# An antibody Fv against a Burkholderiaceae ABM domain

The target is an ABM domain-containing protein from Burkholderiaceae: MAEVFAIAISVAKPGFEEKLADALDALLAPTHKEKGILEYEMYRDMRESRCFVFIERWENEETFNAHCNAPHINVYLERTKGWVESNKIHVLRKGK

The starting Fv, numbered sequentially along each chain, with H: and L: marking heavy- and light-chain residues and target residues left unprefixed, is: VH: EVTLKESGPALVKPTQTLTLTCTFSGFEPDNYVLYVGWIRQPPGKALEWLANIYLLGSKYYNPSLKNRLTISKDTSKNQVVLTMTNMDPVDTATYYCARGLGGAFAVWGQGTMVTVSS VL: DIQMTQSPSSLSASVGDRVTITCLASEDLDDYLAWYQQKPGKAPKLLIYAVLLRFSGVPSRFSGSGSGTDYTLTISSLQPEDFATYYCQQYRGFPWTFGGGTKVEIK

Co-folded model of the target and the binder:
């Protein structure tokens, strides 16, 4: 089974940057306990303080799919309703 | 807003192959992960999960039915298709397609009743 | 396969009653659990997911609780529109499985 690479990008609404940062940081510990986790790190854009980026690597598609349905992700999404301007995820394979 | 609608035959003879189509609309491009599943419910009985297909193409089947089920998608038509071979009267049920996003099945189609009878 | 045992299979209640429905899993679900409501002739509707989270538009009288293998759906004050069949479902592992359902009927 091939490893799954993902880039998840969240942009806070103006004024919610630090609240969103705290909520995203809270995902790190429970995610690192998930089956199949290989890499899960949060970064903050150096020029746009509202922009947060996760770099993720998972053992396979099943473990990535299970993460996306995880209760701590569900709690995060509910907690952050109204704080987020946009979310995007790129699920990646190596280039050409 | 995402909506789903099942289509296919209402009556199938034993041993025939059932093909059901789920057509969805109202795509949410900012959503995290999208999957579509099929669930059936015999009259007066509990729900039974059949299969899931994910945006990236991974497929999961109920192992009690694995050799009979095929799930596929046609992204150009916004459709997911379930094929179930060797139908039997015990397979008479309402068949639902449903969409998951961040948990279980959030949006369901109206369902389509399939009767398997001679 | 993760087996889901739901109880009771049916109950009779009056408007205003507090109703509880129990779901037992054959193994730890790590909170990957949902509840659905289904009215006759209609598709199921998601009520609760991740044990505690109400889906959009679900009234606050519906609440979920539990952990591990034991989970409960509570309706704090039953309303006329709440007479339906309720299902729990685990989404921890494939095959995904449902409880047998609990039919809530008017007394």
């Amino acid at each position: 089974m091939a490893e799954v690479f993902a880039i998840a990008i969240s942009v806070a609404k103006p004024g919610f940057e630090e609240k969103l940062a705290d909520a995203l940081d809270a995902l790190l510990a429970p995610t690192h306990k998930e089956k199949g986790i290989l890499e899960y790190e949060m970064y903050r854009d150096m020029r746009e303080s509202r922009c947060f980026v996760f770099i993720e690597r998972w053992e396979n598609e099943e473990t990535f799919n299970a993460h996306c349905n995880a209760p701590h992700i569900n709690v995060y999404l509910e907690r952050t309703k109204g704080w987020v301007e946009s979310n995007k995820i790129h699920v990646l394979r190596k280039g050409k | 807003e995402v909506t789903l609608k099942e289509s296919g035959p209402a009556l199938v003879k034993p041993t025939q192959t059932l093909t059901l189509t789920c057509t969805f609309s109202g795509f949410e491009p900012d959503n995290y992960v999208l999957y579509v599943g099929w669930i059936r419910q015999p009259p007066g009985k509990a729900l039974e999960w059949l299969a899931n297909i994910y945006l990236l193409g991974s497929k999961y089947y109920n192992p009690s039915l694995k050799n009979r089920l095929t799930i596929s998608k046609d992204t150009s038509k916004n459709q997911v298709v379930l094929t179930m071979t060797n139908m039997d009267p015990v397979d008479t049920a309402t068949y639902y397609c449903a969409r998951g996003l961040g948990g279980a099945f959030a949006v369901w189609g109206q369902g389509t009743m399939v009767t398997v009878s001679s | 396969d993760i087996q889901m045992t739901q109880s009771p299979s049916s109950l009779s209640a009056s408007v205003g009653d507090r109703v509880t429905i129990t779901c037992l899993a054959s193994e730890d679900l790590d909170d990957y659990l949902a509840w659905y409501q289904q009215k006759p002739g209609k598709a199921p509707k998601l009520l609760i997911y991740a044990v505690l989270l109400r889906f959009s538009g679900v009234p606050s009288r519906f609440s979920g609780s539990g952990s591990g293998t034991d989970y409960t759906l509570t309706i704090s004050s039953l309303q006329p529109e709440d007479f339906a069949t309720y299902y729990c479902q685990q989404y921890r592992g494939f095959p995904w499985t449902f409880g047998g359902g609990t039919k809530v009927e008017i007394k």

All structures and outcomes described here are computed predictions, and none has been checked by experiment.

## The loops near L77 and P71

Step 1 combines H:D30H and L:Y91S, and the model expects binding to hold at about the level of the reference, the best design so far, which here is the starting Fv. H:D30 only grazes N87, whereas the histidine rests against L77. The serine gives up the packing of L:Y91 on N69, the pose shifts, and H:L101 also reaches L77. Gains and losses may cancel, and neither mutation is kept.

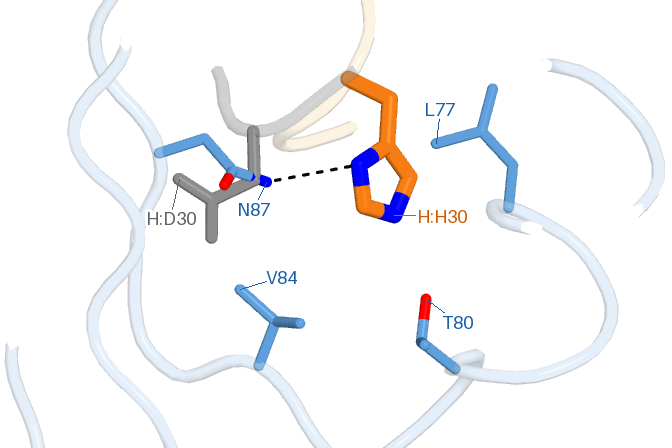
H:D30H near L77, T80, V84 and N87, with the old binder laid onto the new pose, the old side chain gray, the new one orange and target residues blue. These views use one predicted model apiece and draw its polar contacts as dashes; the text follows the consensus of the predictions, so the two can differ.

Step 2 makes L:D30E, and the variant is predicted to associate with the target about as readily as the reference. Aspartate and glutamate both just brush P71. The extra methylene preserves the charge and finds no new partner, and the aspartate stays.

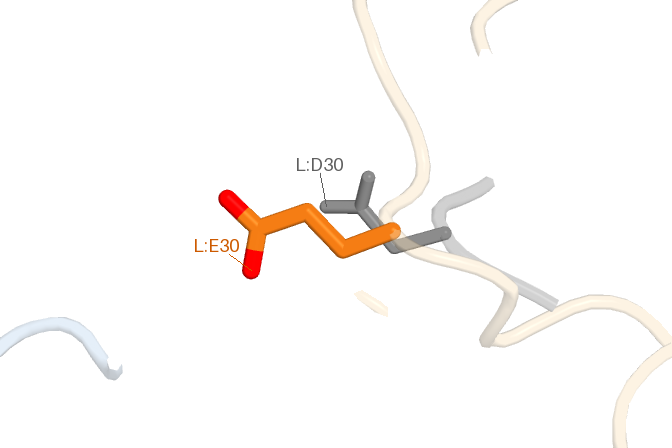
L:D30E, with no target residue close enough to be drawn.

Step 3, H:G102R, is a probable improvement in the model. The backbone at this CDR-H3 position hydrogen-bonds to N74 before and after, but arginine adds packing against L77. Its long aliphatic stem suits a leucine neighbor, so the benefit plausibly comes from covering nonpolar surface that glycine cannot reach. This variant becomes the reference.

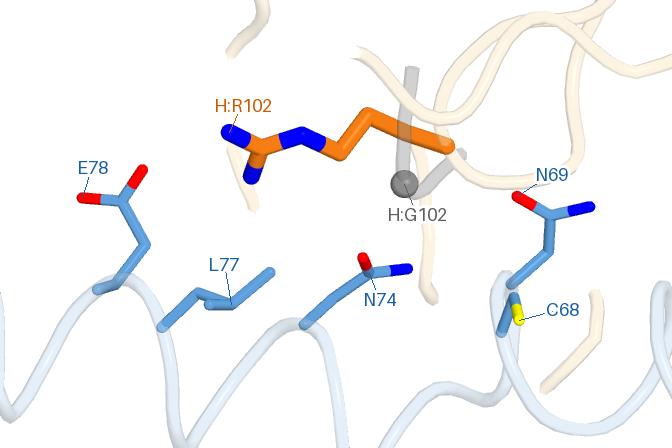
H:G102R among C68, N69, N74, L77 and E78.

## CDR-H2 and the helix at E61

Step 4 places H:L56K and L:Y49H in the reference and leaves predicted binding about where it was. H:L56 packs against E61 and V91 and makes a backbone hydrogen bond to E61. Lysine trades these for a salt bridge with E61 and a hydrogen bond to N65, while L:H49 meets N74 as the tyrosine does. Elsewhere, H:Y60 gains a hydrogen bond to N65, L:Y32 reaches A66, and H:S58 loses its packing on E61. The new polar contacts may only repay the cost of shedding water and losing nonpolar contact. Neither mutation is retained.

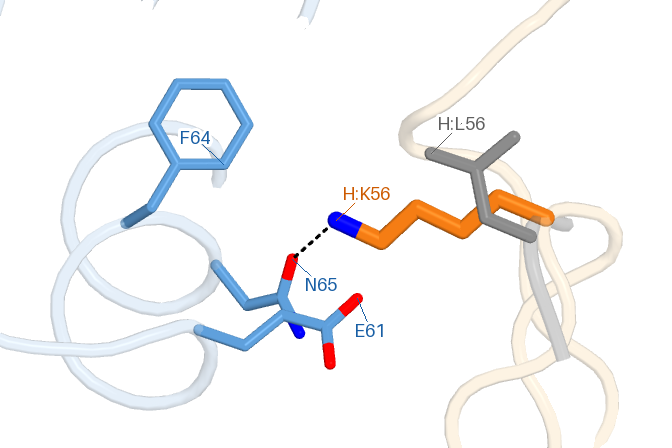
H:L56K beside E61, F64 and N65, with the old binder laid onto the new pose.

For step 5, with H:L56W, H:G103S and L:Y91R, the model expects binding to fall sharply. In the reference, H:L56 lies against E61 and V91, the backbone of H:G103 hydrogen-bonds to N69, and L:Y91 skims N69. The variant cannot be placed reliably, so its contacts are unknown. Crowding by tryptophan or serine, or an unpaired arginine charge, could be responsible, but the effects cannot be separated. All three are dropped.

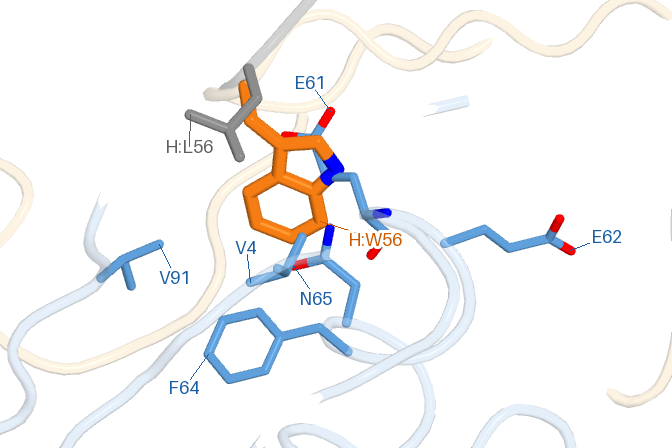
H:L56W laid onto the earlier design's pose, near V4, E61, E62, F64, N65 and V91.

## The light chain from N69 to E78

Step 6 introduces L:L53G, and the variant is predicted to associate less readily than the reference. The leucine covers N74, V75 and E78 on a target helix, whereas glycine makes no lasting contact. L:A50 picks up N74, but the backbone hydrogen bond from H:R102 to N74 disappears. This patch appears to need a side chain large enough to lie across it, and the leucine remains.

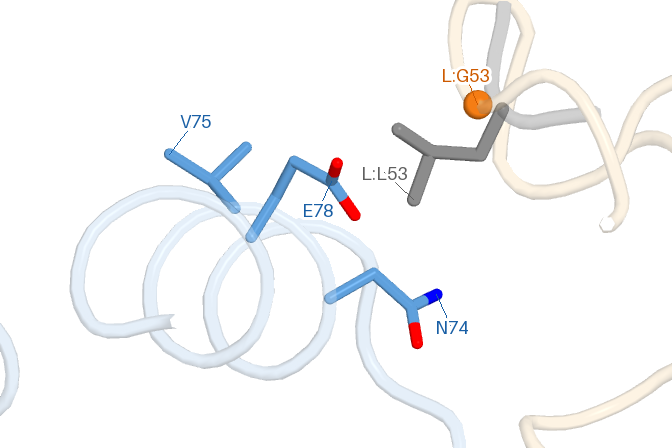
L:L53G opposite N74, V75 and E78.

Step 7, L:Y32L, is computed to be a probable impairment. The tyrosine lies against A70 and P71, while leucine meets N69 instead, and H:R102 again loses its hydrogen bond to N74. Aromatic rings pack well on proline, and a branched aliphatic group is probably a poor substitute for that flat face. The mutation is discarded.

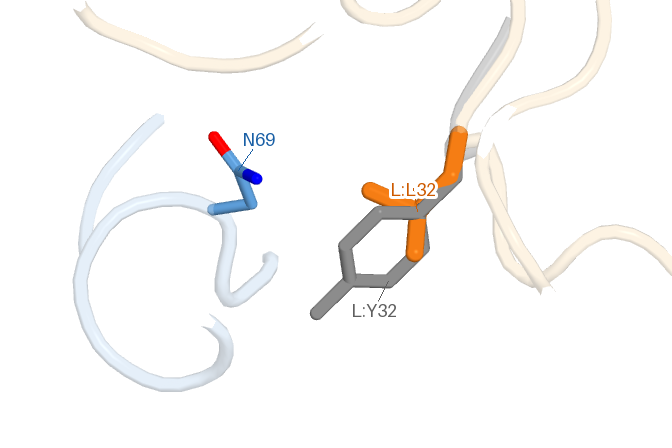
L:Y32L beside N69, with the old binder laid onto the new pose.

Step 8 puts L:Y32G into the reference and shifts predicted binding very unfavorably. The ring that covers A70 and P71 is gone altogether, and the model finds no dependable arrangement for the complex. The order of tyrosine, then leucine, then glycine suggests that bulk helps here and that the tyrosine ring helps most. L:Y32 stays.

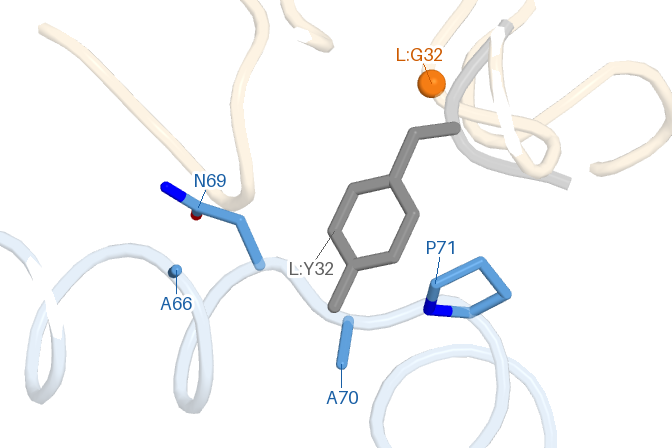
L:Y32G with A66, N69, A70 and P71.

## CDR-H1 and the surroundings of N69

For step 9, pairing H:Y32P with L:V51A, the model expects binding to rise. H:Y32 touches I89, whereas proline packs against both I89 and V91 on a target strand. Position L:51 has no steady contact in either form, and H:S58 loses a hydrogen bond to E61. A compact, nonpolar proline may fit the two branched side chains while stiffening its loop, although an indirect contribution from L:V51A cannot be excluded. Both mutations enter the reference.

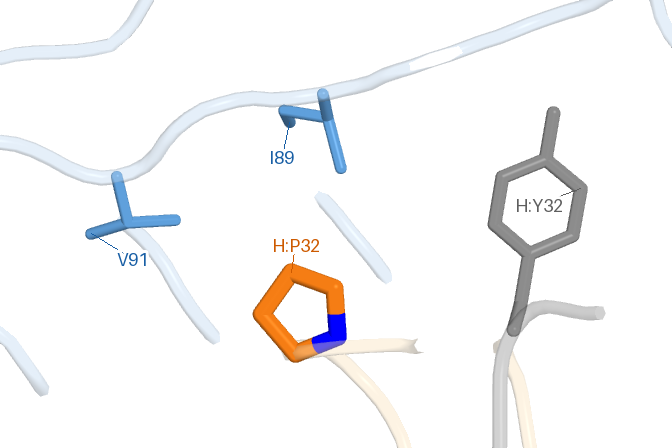
H:Y32P against I89 and V91, with the old binder laid onto the new pose.

Step 10 makes L:W96F, a variant expected to associate less readily than the reference. The tryptophan's glancing contact with N69 vanishes, and L:Y32 also loses packing on N69, though H:S58 regains its hydrogen bond to E61. The larger indole may support the binder's surface around N69 more than its slight direct contact implies. Tryptophan is kept.

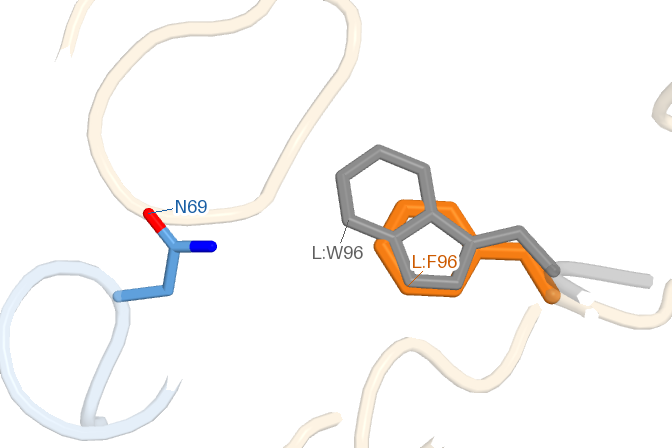
L:W96F near N69.

Step 11, H:Y35F, is a probable impairment according to the model. Both rings only graze N69, while H:R102 gains packing on N74 and L:Y91 loses it on N69. Since only a hydroxyl is removed, that group may help organize neighboring residues, but the direct contacts do not explain the result. The reference is unchanged.

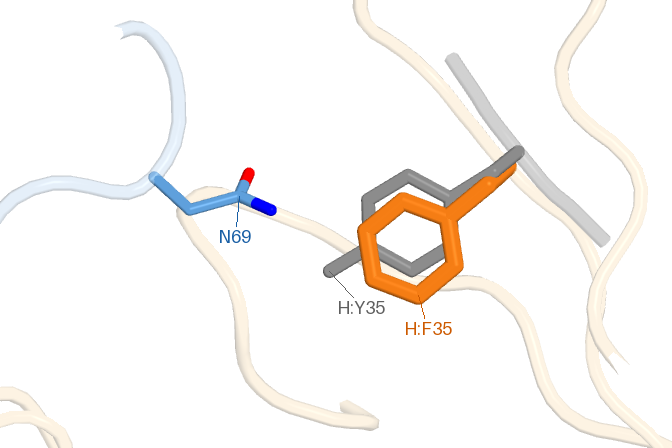
H:Y35F near N69.

Step 12 places H:Y35I in the reference and moves computed binding steeply downward. Isoleucine loses even the marginal contact with N69, which seems too little to explain so large an effect. Taken with the phenylalanine result, this suggests that both ring and hydroxyl help shape the binding site. H:Y35 remains.

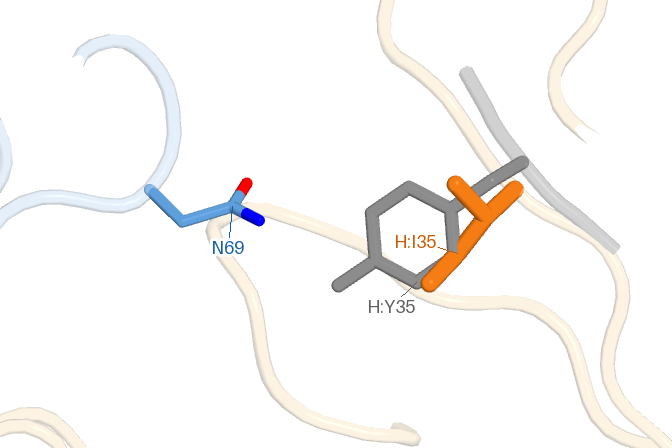
H:Y35I near N69.

For step 13, which joins H:N31D, H:V33R and L:F94S, the model expects binding to rise. Arginine keeps the valine's contact with C68 and extends to I89. H:D31 brushes I89, where asparagine has no steady contact, and L:S94 gives up the phenylalanine's packing on E62. The arginine's reach from helix to strand is a plausible source of the gain, but no variant isolates it. All three mutations are carried into the reference.

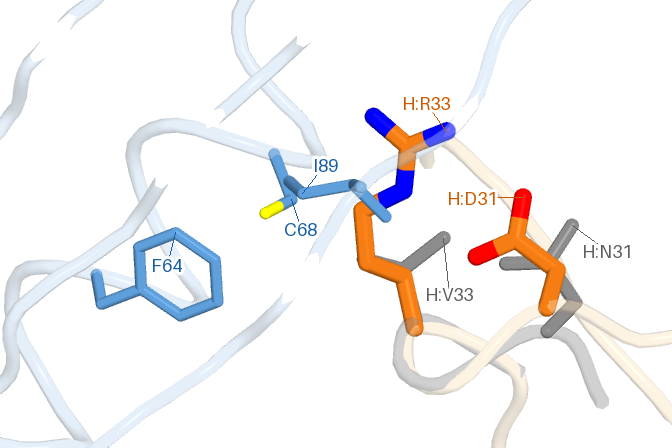
H:V33R and H:N31D with F64, C68 and I89.

Step 14 brings together H:E28S, H:P29L and H:V36L, and the variant is predicted to associate less readily than the reference. None of these positions holds a contact with the target before or after, and H:S58 even gains a hydrogen bond to E61, so the contacts leave the decline unexplained. A change in the shape or support of CDR-H1 is one possibility. The mutations are set aside.

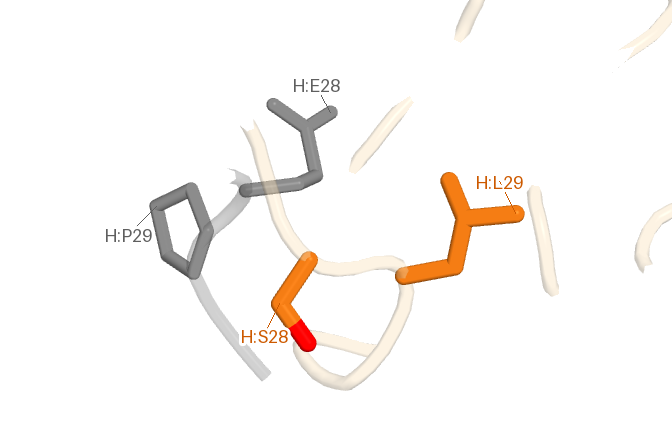
H:E28S and H:P29L, with no target residue close enough to be drawn.

## Both chains around N69 and P71

Step 15 repeats L:Y32L in the present reference, where the model rates it a probable impairment, and a large one. The tyrosine here hydrogen-bonds to the backbone of A66 and packs against N69, A70 and P71. The leucine variant yields no trustworthy pose. Leucine offers neither ring nor hydroxyl, and the penalty may exceed that of step 7 because the tyrosine now does more. The mutation is again discarded.

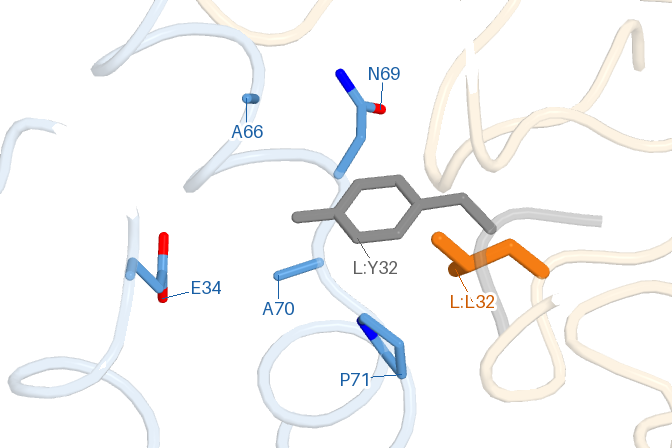
L:Y32L with E34, A66, N69, A70 and P71.

Step 16 adds H:Y35F, H:L101E and L:L52F to the reference and shifts predicted binding unfavorably. H:F35 skims N69 as tyrosine does, and position H:101 has no lasting contact in either form. L:F52 makes a new contact with V75, while H:R102 gains packing on N74 and a salt bridge with E78. These additions do not account for a decline. H:Y35F, unfavorable alone in step 11, is a likely contributor, and none of the three is kept.

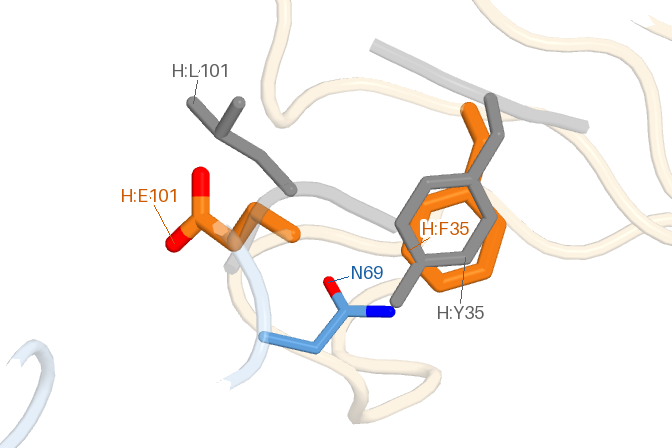
H:Y35F and H:L101E, shown with N69.

For step 17, combining H:Y35L, H:Y60N and H:R102N, the model expects binding to fall a long way. H:L35 grazes N65 instead of N69. H:N60 hydrogen-bonds to E62, replacing the tyrosine's packing there and its bond to N65. H:N102 makes backbone hydrogen bonds to N69 and N74 but no longer covers L77.

The changes spread: H:P32 meets F64, and the backbones of H:P32 and H:R33 bond to N65 and N69, respectively. Meanwhile H:R33 leaves I89, L:Y32 leaves N69, and H:S58 loses its bond to N65. New hydrogen bonds apparently fail to make up for lost packing, though no single mutation can be blamed. The reference stands.

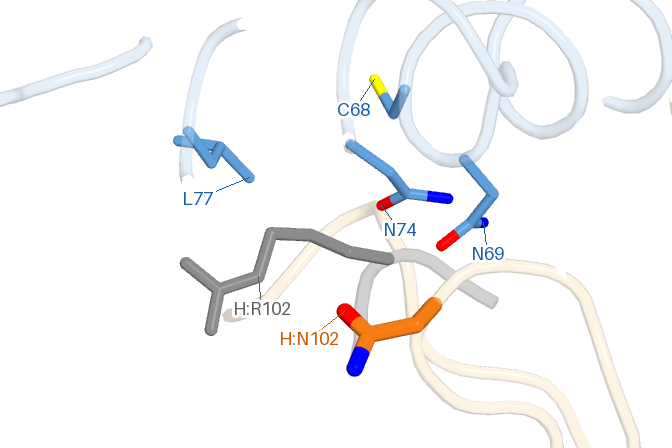
H:R102N among C68, N69, N74 and L77.

Step 18 pairs L:D31G with L:W96F, and the variant is expected to associate less readily than the reference. The packing of L:D31 on P71 dwindles to a light touch, and L:F96 loses the faint contact with N69. H:R102 gains a salt bridge with E78, but H:R33 parts from I89, and H:S58 loses both its packing on E61 and its bond to N65. Since L:W96F is unfavorable alone, the share of L:D31G is uncertain. Neither is adopted.

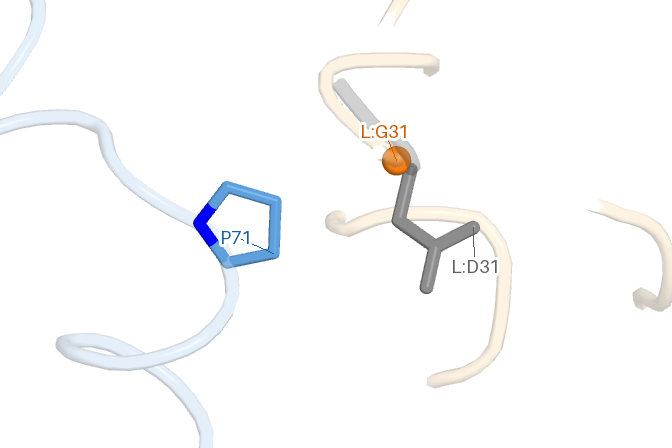
L:D31G beside P71.

## The interface as a whole

The best design is the reference from step 13, which carries H:N31D, H:Y32P, H:V33R, H:G102R, L:V51A and L:F94S and is predicted to bind far better than the starting Fv. Its interface is modelled with confidence.

Its sequence is: VH: EVTLKESGPALVKPTQTLTLTCTFSGFEPDDPRLYVGWIRQPPGKALEWLANIYLLGSKYYNPSLKNRLTISKDTSKNQVVLTMTNMDPVDTATYYCARGLRGAFAVWGQGTMVTVSS VL: DIQMTQSPSSLSASVGDRVTITCLASEDLDDYLAWYQQKPGKAPKLLIYAALLRFSGVPSRFSGSGSGTDYTLTISSLQPEDFATYYCQQYRGSPWTFGGGTKVEIK

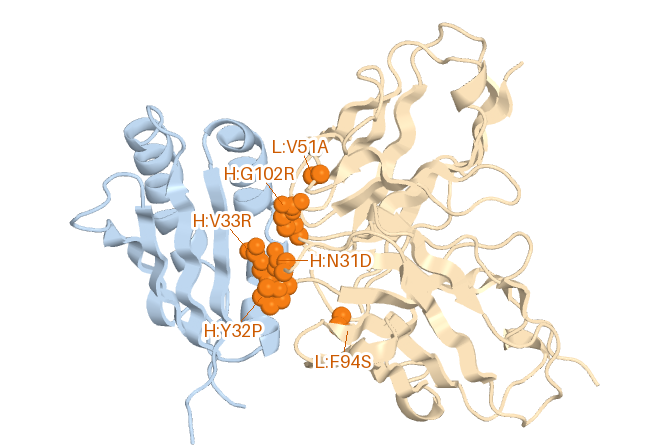
The whole final complex, with the target pale blue, the binder pale orange and side chains that differ from the start as orange spheres.

The predictions favor a binder that covers the target's nonpolar side chains while hydrogen-bonding to its asparagines. Single mutations give the clearest evidence: tyrosine at L:32 over A70 and P71, a leucine-sized side chain at L:53 across N74 and V75, and the long arginine at H:102 against L77. Proline at H:32 and arginine at H:33 cover C68, I89 and V91, though each is favored only as part of a combination. H:Y54, H:S58, H:Y60 and the backbone of H:G103 supply hydrogen bonds to N65 or N69.

The predictions also favor keeping tyrosine at H:35 and tryptophan at L:96, although both scarcely touch the target. They argue against shrinking these rings, stripping the side chains from L:32 or L:53, or counting on added polar contacts, since no variant that gains a salt bridge to E61 or E78 is predicted to bind better than its reference.